# Editing a minibinder against an HxlR-type helix-turn-helix protein

The site on this target, an HTH hxlR-type domain-containing protein from Bacteroidota, posed a problem of mixed chemistry. Aliphatic side chains and a tyrosine lay among charged groups and exposed backbone, so a binder had to cover greasy surface without stranding polar atoms away from water.

Target sequence: MPLKRGYNDCIKTIIPVRDFLDVMSGKWKFPIIVSIGVGNDRFVDIQESIPGITPKVLAKELKELEKHQLIKRTVLSEYPVKIIYTHEPYADTLTPIIYAMKDWGINHRKKVIGT

Starting minibinder, 70 residues: SPHRGSLLGLVFDLMADAQAVKAIKKMLKKPLPPKQKKMLLDMVKEYIKSQNDPEVKEELQKAYAKAAAQ

Predicted complex (target, then binder):
């Protein structure tokens, strides 16, 4: 921390990072966002694209992503029920963050494993 | 070079890194606004040039042409 003010001023600068983690925590949200980006817009297709995710967990994660305006749930018909999931434009704000995490992970793997 | 400011570009880069030809073909079928569609087509065109397997190139060229005609 380059600031020479009190420690409490420095701590407050990290609160927005915590807010991001509160939204994007867990191992499923990034895979779900990528799956929708590939074109999987039906619940079953999203589930099948992500090994190990259960329907209960996927439903919960989709509700959270919708709540935070990262995806849009659209009801196309009700008899029979047809629901699709698409990205919201706000999800584009995640792009530089995900690239930074990917780049960091690649470099870290090289440091630890040598490849 | 691919546009790193969009989620579409990120998803394409991930699929290209994984050599996920099926997923790239699926991305080409997505309904997209004209600017995003042009960006995806440009990224796929460059990816096709980088491929050595002629069967993969032909498969992707066919999907590219179909998407470009829409």

All structures and binding effects here were computed, and none was tested in the lab. Each design was made from the best one so far, which I call the template.

## 1. Isoleucine in place of Leu7, phenylalanine in place of Leu10

These two edits seemed to leave predicted affinity far lower. In the binder's first helix, Leu7 had rested against target Ile33, His87, Ala91 and Asp92, and Leu10 against target Thr95, Ile98 and Tyr99. The variant had no reliable binding pose. Both replacements were hydrophobic, so shape was the likely trouble, but neither could be blamed alone.

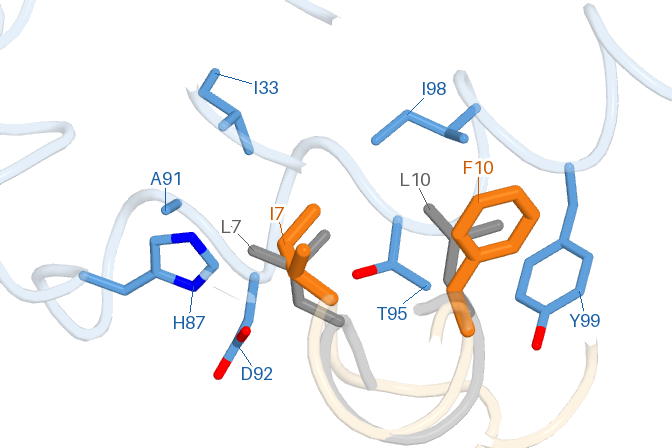
Binder Ile7 and Phe10 near target Ile33, His87, Ile98 and Tyr99, with old side chains gray, new ones orange and target residues blue. Dashes in these pictures mark polar contacts in a single prediction; the text goes by what most predictions agree on, which may be fewer bonds.

## 2. Arginine in place of Lys30

With arginine in place of Lys30, the binder's predicted affinity rose. This loop lysine had hydrogen-bonded to the backbone of target Gly37. Arginine kept that bond and also lay against target Gly37, Val38 and Gly39, probably helped by its broad, flat guanidinium group. Binder Val11 gained contact with target Val34, and Arg30 joined the template.

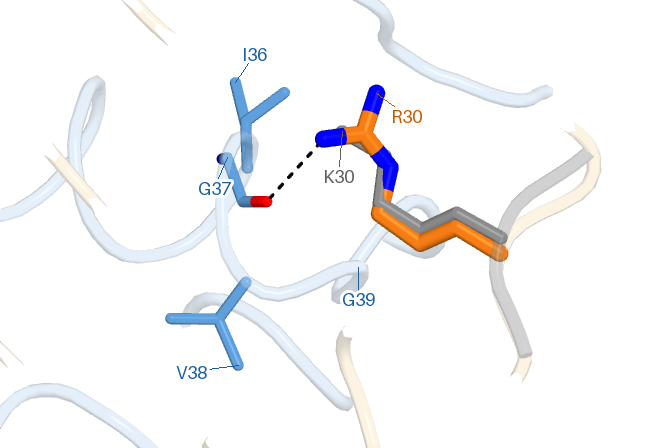
Arginine in place of binder Lys30, beside target Gly37, Val38 and Gly39.

## 3. Asparagine in place of Ser6

If asparagine replaced Ser6, binding was expected to stay about the same. Either small polar residue in this binder loop only grazed target Asp92 and Thr95, so there was little to gain or lose. The template kept serine.

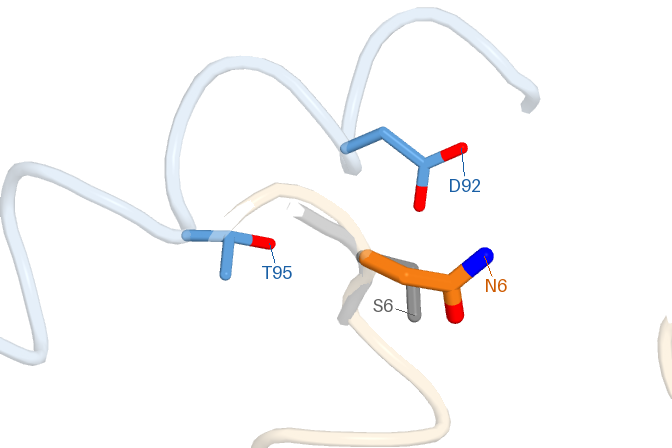
Asparagine in place of binder Ser6, near target Asp92 and Thr95.

## 4. Leucine in place of Met15

When it came to leucine in place of Met15, modeled binding got worse. Both residues reached target Val38 from the first helix, and binder Lys26 even gained a hydrogen bond to target Asn40. The contacts did not explain the loss, and methionine stayed.

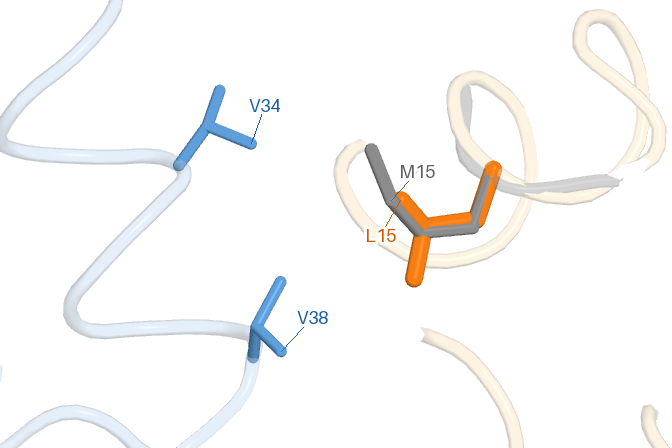
Leucine in place of binder Met15, with target Val34 and Val38.

## 5. Glutamate in place of Leu10, alanine in place of Asp13

This pair appeared to leave computed affinity much lower, with no dependable pose. Glutamate put a charge where binder Leu10 had covered target Ile98 and Tyr99, while alanine removed the carboxylate that had hydrogen-bonded to that tyrosine. Either first-helix edit could have done the damage, and both were dropped.

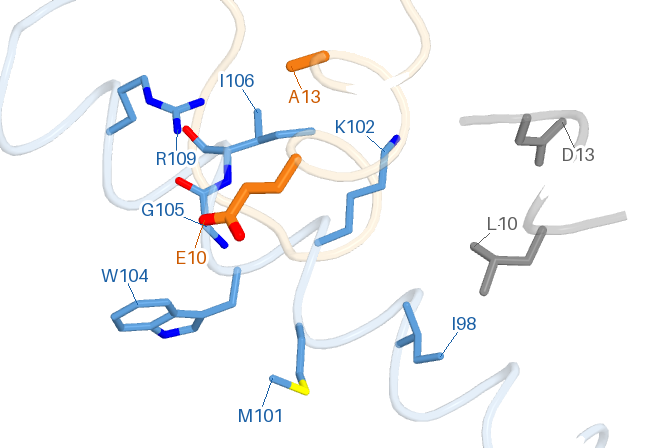
Binder Glu10 and Ala13 laid onto the earlier pose, with target Ile98, Met101, Lys102 and Ile106.

## 6. Phenylalanine in place of Leu10, isoleucine in place of Val56

With these two edits, predicted affinity stayed about where it was. Binder Phe10 held on to target Ile98 and Tyr99 but lost Thr95. Binder Leu14 gained packing against target Val34, while binder Leu7 lost its packing against target Asp92. Position 56, in the binder's fourth helix, made no lasting target contact either way. The ring seemed tolerable in this setting, but neither edit was kept.

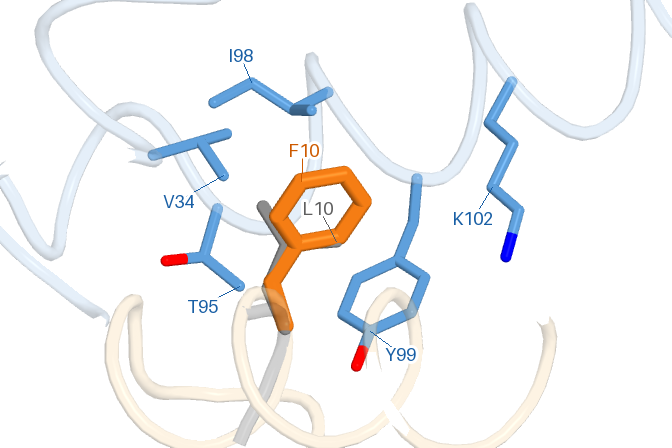
Phenylalanine in place of binder Leu10, among target Val34, Thr95, Ile98 and Tyr99.

## 7. Tyrosine in place of Met27

If tyrosine replaced Met27, binding was predicted to weaken sharply. From the binder's second helix, methionine had leaned on target Val38, and their backbones had shared a hydrogen bond. The variant could not be placed with confidence. Perhaps the rigid ring prevented the close approach that bond needed.

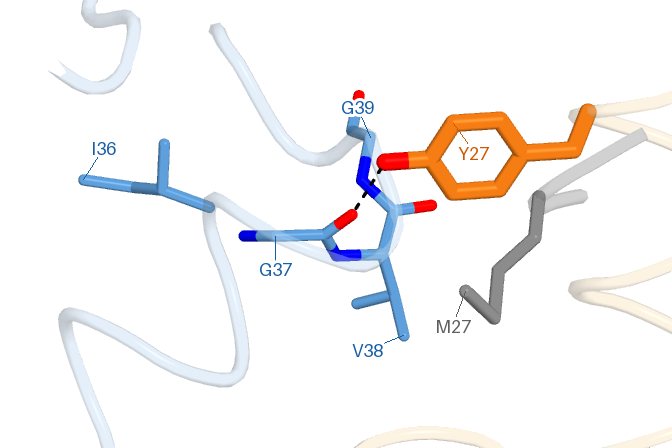
Tyrosine in place of binder Met27, by target Gly37, Val38 and Gly39.

## 8. Leucine in place of Arg4

As for leucine in place of Arg4, computed binding got far worse. This binder loop arginine had lain against target Tyr99 and formed a salt bridge with target Asp103. Leucine offered neither the reach nor the polar tip, which may be why no convincing complex emerged.

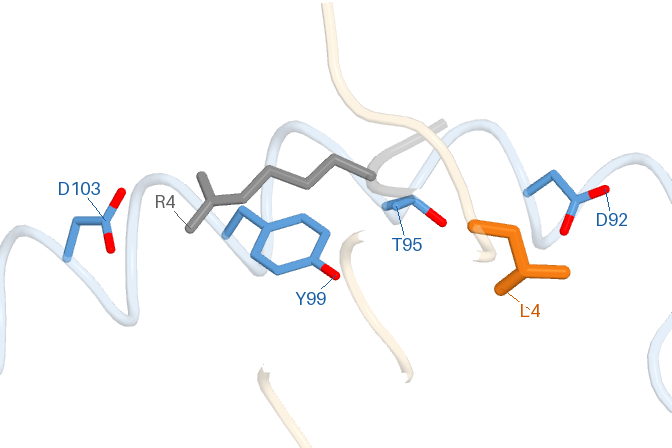
Leucine in place of binder Arg4, laid onto the earlier pose near target Thr95, Tyr99 and Asp103.

## 9. Phenylalanine in place of Ala23

It seemed that phenylalanine in place of Ala23 left predicted affinity far lower. The alanine, on the binder's second helix, had only brushed target Val38. Light contact need not mean spare room: the variant had no trustworthy pose, plausibly because the ring crowded that valine.

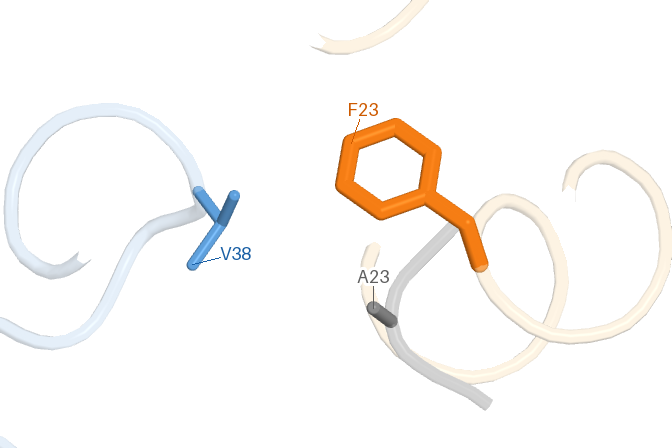
Phenylalanine in place of binder Ala23, next to target Val38.

## 10. Tryptophan in place of Arg4

With tryptophan in place of Arg4, modeled affinity fell steeply. An indole could in principle have stacked on target Tyr99, but it could not replace the charge pairing with target Asp103, and the pose became uncertain. Together with the leucine result, this suggested that hydrophobic bulk was no substitute for a long, flexible cation.

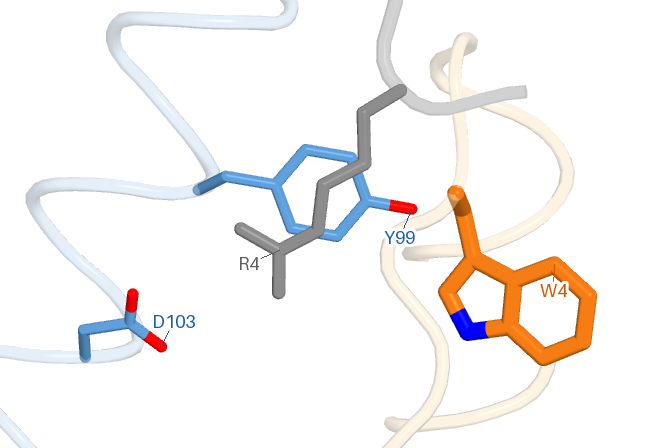
Tryptophan in place of binder Arg4, with target Tyr99 and Asp103.

## 11. Leucine in place of Asp13

If leucine replaced Asp13, binding was expected to weaken greatly. The binder's aspartate had both touched and hydrogen-bonded to target Tyr99, whereas leucine gave no reliable pose. As a single edit, this suggested that the tyrosine hydroxyl needed its polar partner.

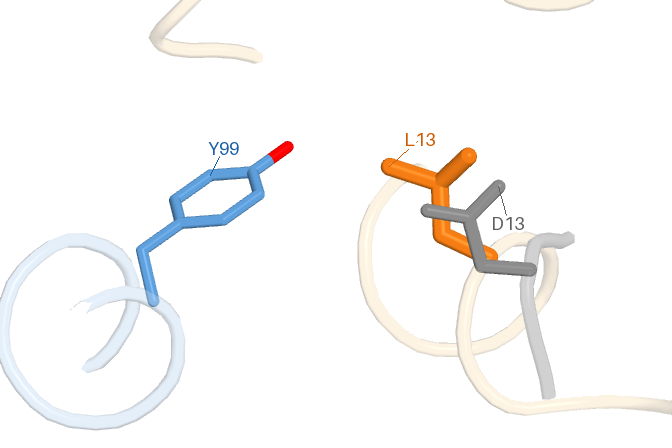
Leucine in place of binder Asp13, beside target Tyr99.

## 12. Aspartate in place of Lys26

When it came to aspartate in place of Lys26, predicted binding got much worse. Lysine had stretched from the binder's second helix along target Val38, Gly39 and Asn40. Aspartate left the binder without a credible pose. It both shortened the side chain and reversed the charge, and either change could have mattered.

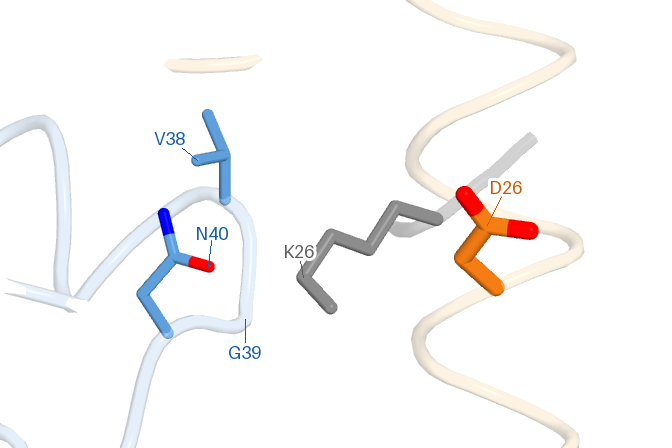
Aspartate in place of binder Lys26, near target Val38, Gly39 and Asn40.

## 13. Methionine in place of Leu7

Methionine in place of Leu7 appeared to leave computed affinity higher. It kept the packing against target His87 and Ala91 and the backbone hydrogen bond to target Asp92, but now settled against target Thr95 instead of Ile33 and Asp92. The backbone hydrogen bond to that threonine passed from binder position 7 to binder Arg4, which lost its salt bridge with target Asp103.

A flexible, unbranched chain may have let this end of the binder seat better, and the salt bridge was apparently dispensable. Met7 joined Arg30 in the template.

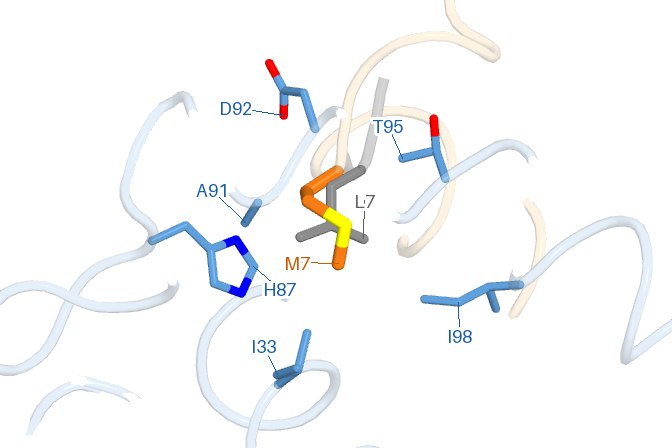
Methionine in place of binder Leu7, among target Ile33, His87, Ala91 and Thr95.

## 14. Asparagine in place of Gly5

With asparagine in place of Gly5, predicted affinity was essentially unchanged. The loop glycine had skimmed target Asp92 and Thr95, and asparagine added only a glancing touch on target Pro96. Binder Met7 picked up target Leu94, but the edit was not carried forward.

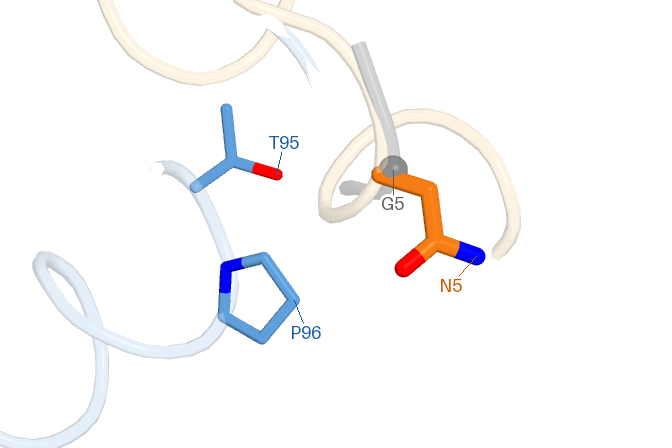
Asparagine in place of binder Gly5, near target Thr95 and Pro96.

## 15. Histidine in place of Leu10

If histidine replaced Leu10, binding was predicted to weaken severely. Leucine had nestled against target Thr95, Ile98 and Tyr99, and the variant found no dependable placement. Burying a polar imidazole on that largely nonpolar patch was probably costly.

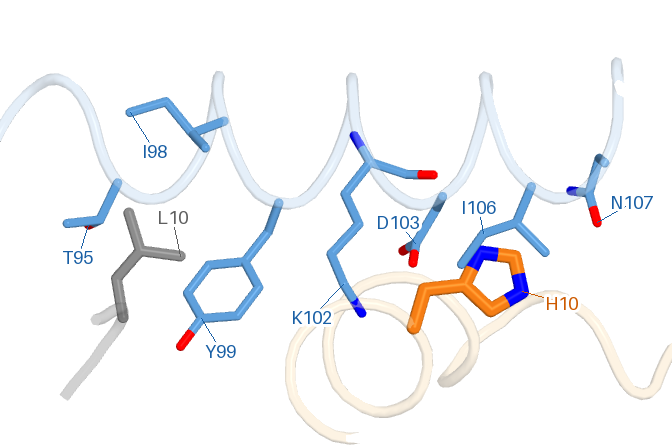
Histidine in place of binder Leu10, laid onto the earlier pose by target Thr95, Ile98, Tyr99 and Lys102.

## 16. Phenylalanine in place of Leu10

As for phenylalanine alone in place of Leu10, modeled binding got far worse. Leucine's fit against target Thr95, Ile98 and Tyr99 gave way to an uncertain pose. The ring had been tolerated in design 6, with binder Leu7, but fared badly beside Ile7 and now Met7. Binder positions 7 and 10, about a helical turn apart, may have competed for space, although those designs also differed elsewhere.

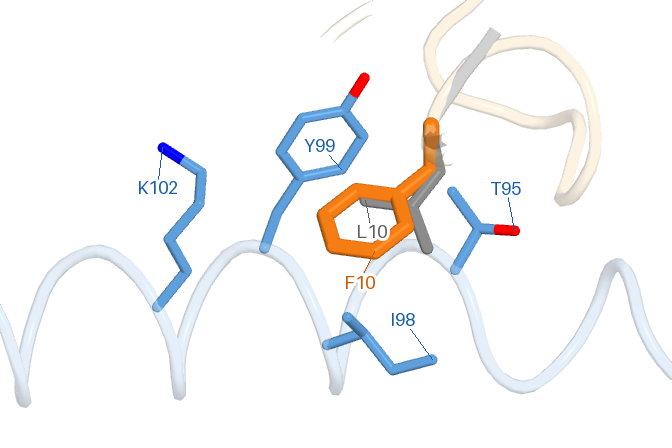
Phenylalanine in place of binder Leu10, with target Thr95, Ile98, Tyr99 and Lys102.

## 17. Asparagine in place of Gly5, glutamine in place of Met15

Together, these edits seemed to leave predicted affinity higher. Binder Asn5 only grazed target Asp92 and Thr95, as glycine had, and binder Gln15 met target Val38, as methionine had, so the contacts did not explain the gain. Asn5 alone had been neutral on this template, which pointed to glutamine or to the combination. Glutamine may have covered the valine while turning its amide toward water. Both edits entered the template.

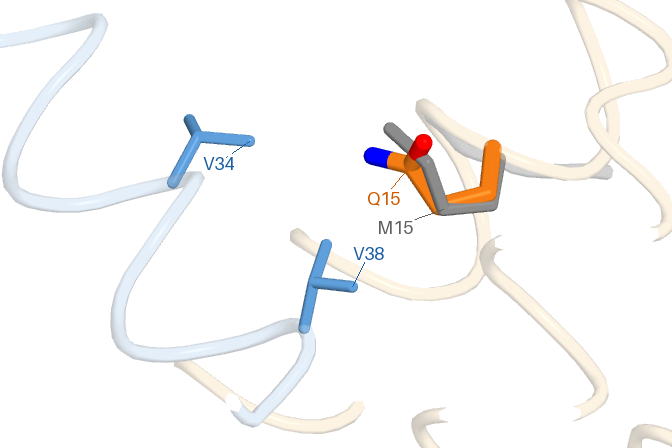
Glutamine in place of binder Met15, beside target Val34 and Val38.

## 18. Leucine in place of Gln15

With leucine in place of Gln15, computed affinity fell. Leucine still touched target Val38, but binder Val11 lost that valine and binder Lys26 lost target Gly39. Leucine had now trailed both methionine and glutamine, suggesting that a shorter, branched chain fitted poorly here. The template kept glutamine.

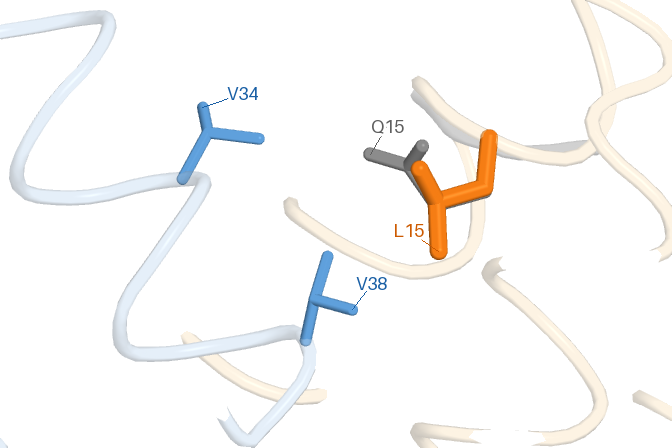
Leucine in place of binder Gln15, near target Val34 and Val38.

## 19. Lysine in place of Glu55

If lysine replaced Glu55, binding was expected to stay about the same. Neither residue made steady contact with the target from the binder's fourth helix, which probably made the charge reversal immaterial. It was not kept.

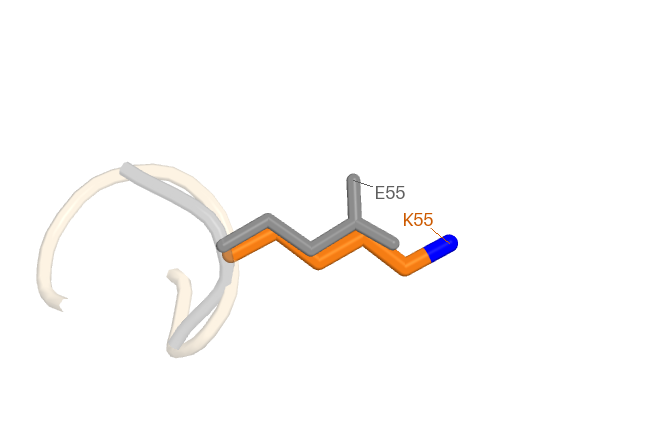
Lysine in place of binder Glu55, with no target residue near enough to draw.

## What the predictions favored

The best was design 17, which carried Asn5, Met7, Gln15 and Arg30. It was predicted to bind far better than the starting design, with a confidently modeled interface.

Final sequence: SPHRNSMLGLVFDLQADAQAVKAIKKMLKRPLPPKQKKMLLDMVKEYIKSQNDPEVKEELQKAYAKAAAQ

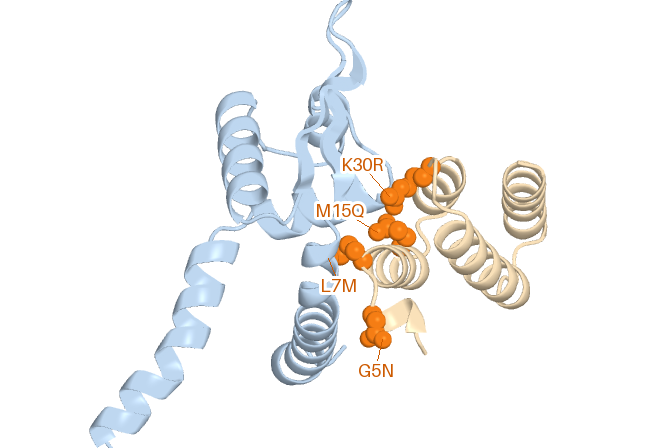
The final complex, with the target pale blue, the binder pale orange and side chains that differ from the start as orange spheres.

Around target Thr95, Ile98 and Tyr99, the predictions favored aliphatic packing with polar partners alongside. On the binder, that meant flexible methionine at 7, leucine at 10, hydrogen-bonding aspartate at 13 and arginine at 4. Binder Val11 and Leu14 covered target Val34, and binder Asp17 paired with target Lys102, though those positions were never varied.

Around target Gly37, Val38 and Gly39, they favored long side chains able to lie along the surface: binder Gln15, Lys26, Met27 and Arg30, with a small alanine at 23.

The binder edits to avoid, by these predictions, were aromatic rings at 23 or 27, hydrophobic replacements at 4 or 13, leucine at 15, aspartate at 26 and polar residues at 10, where phenylalanine was also risky. Edits at 5 and 6 offered little on their own, as did the charge swap in the fourth helix.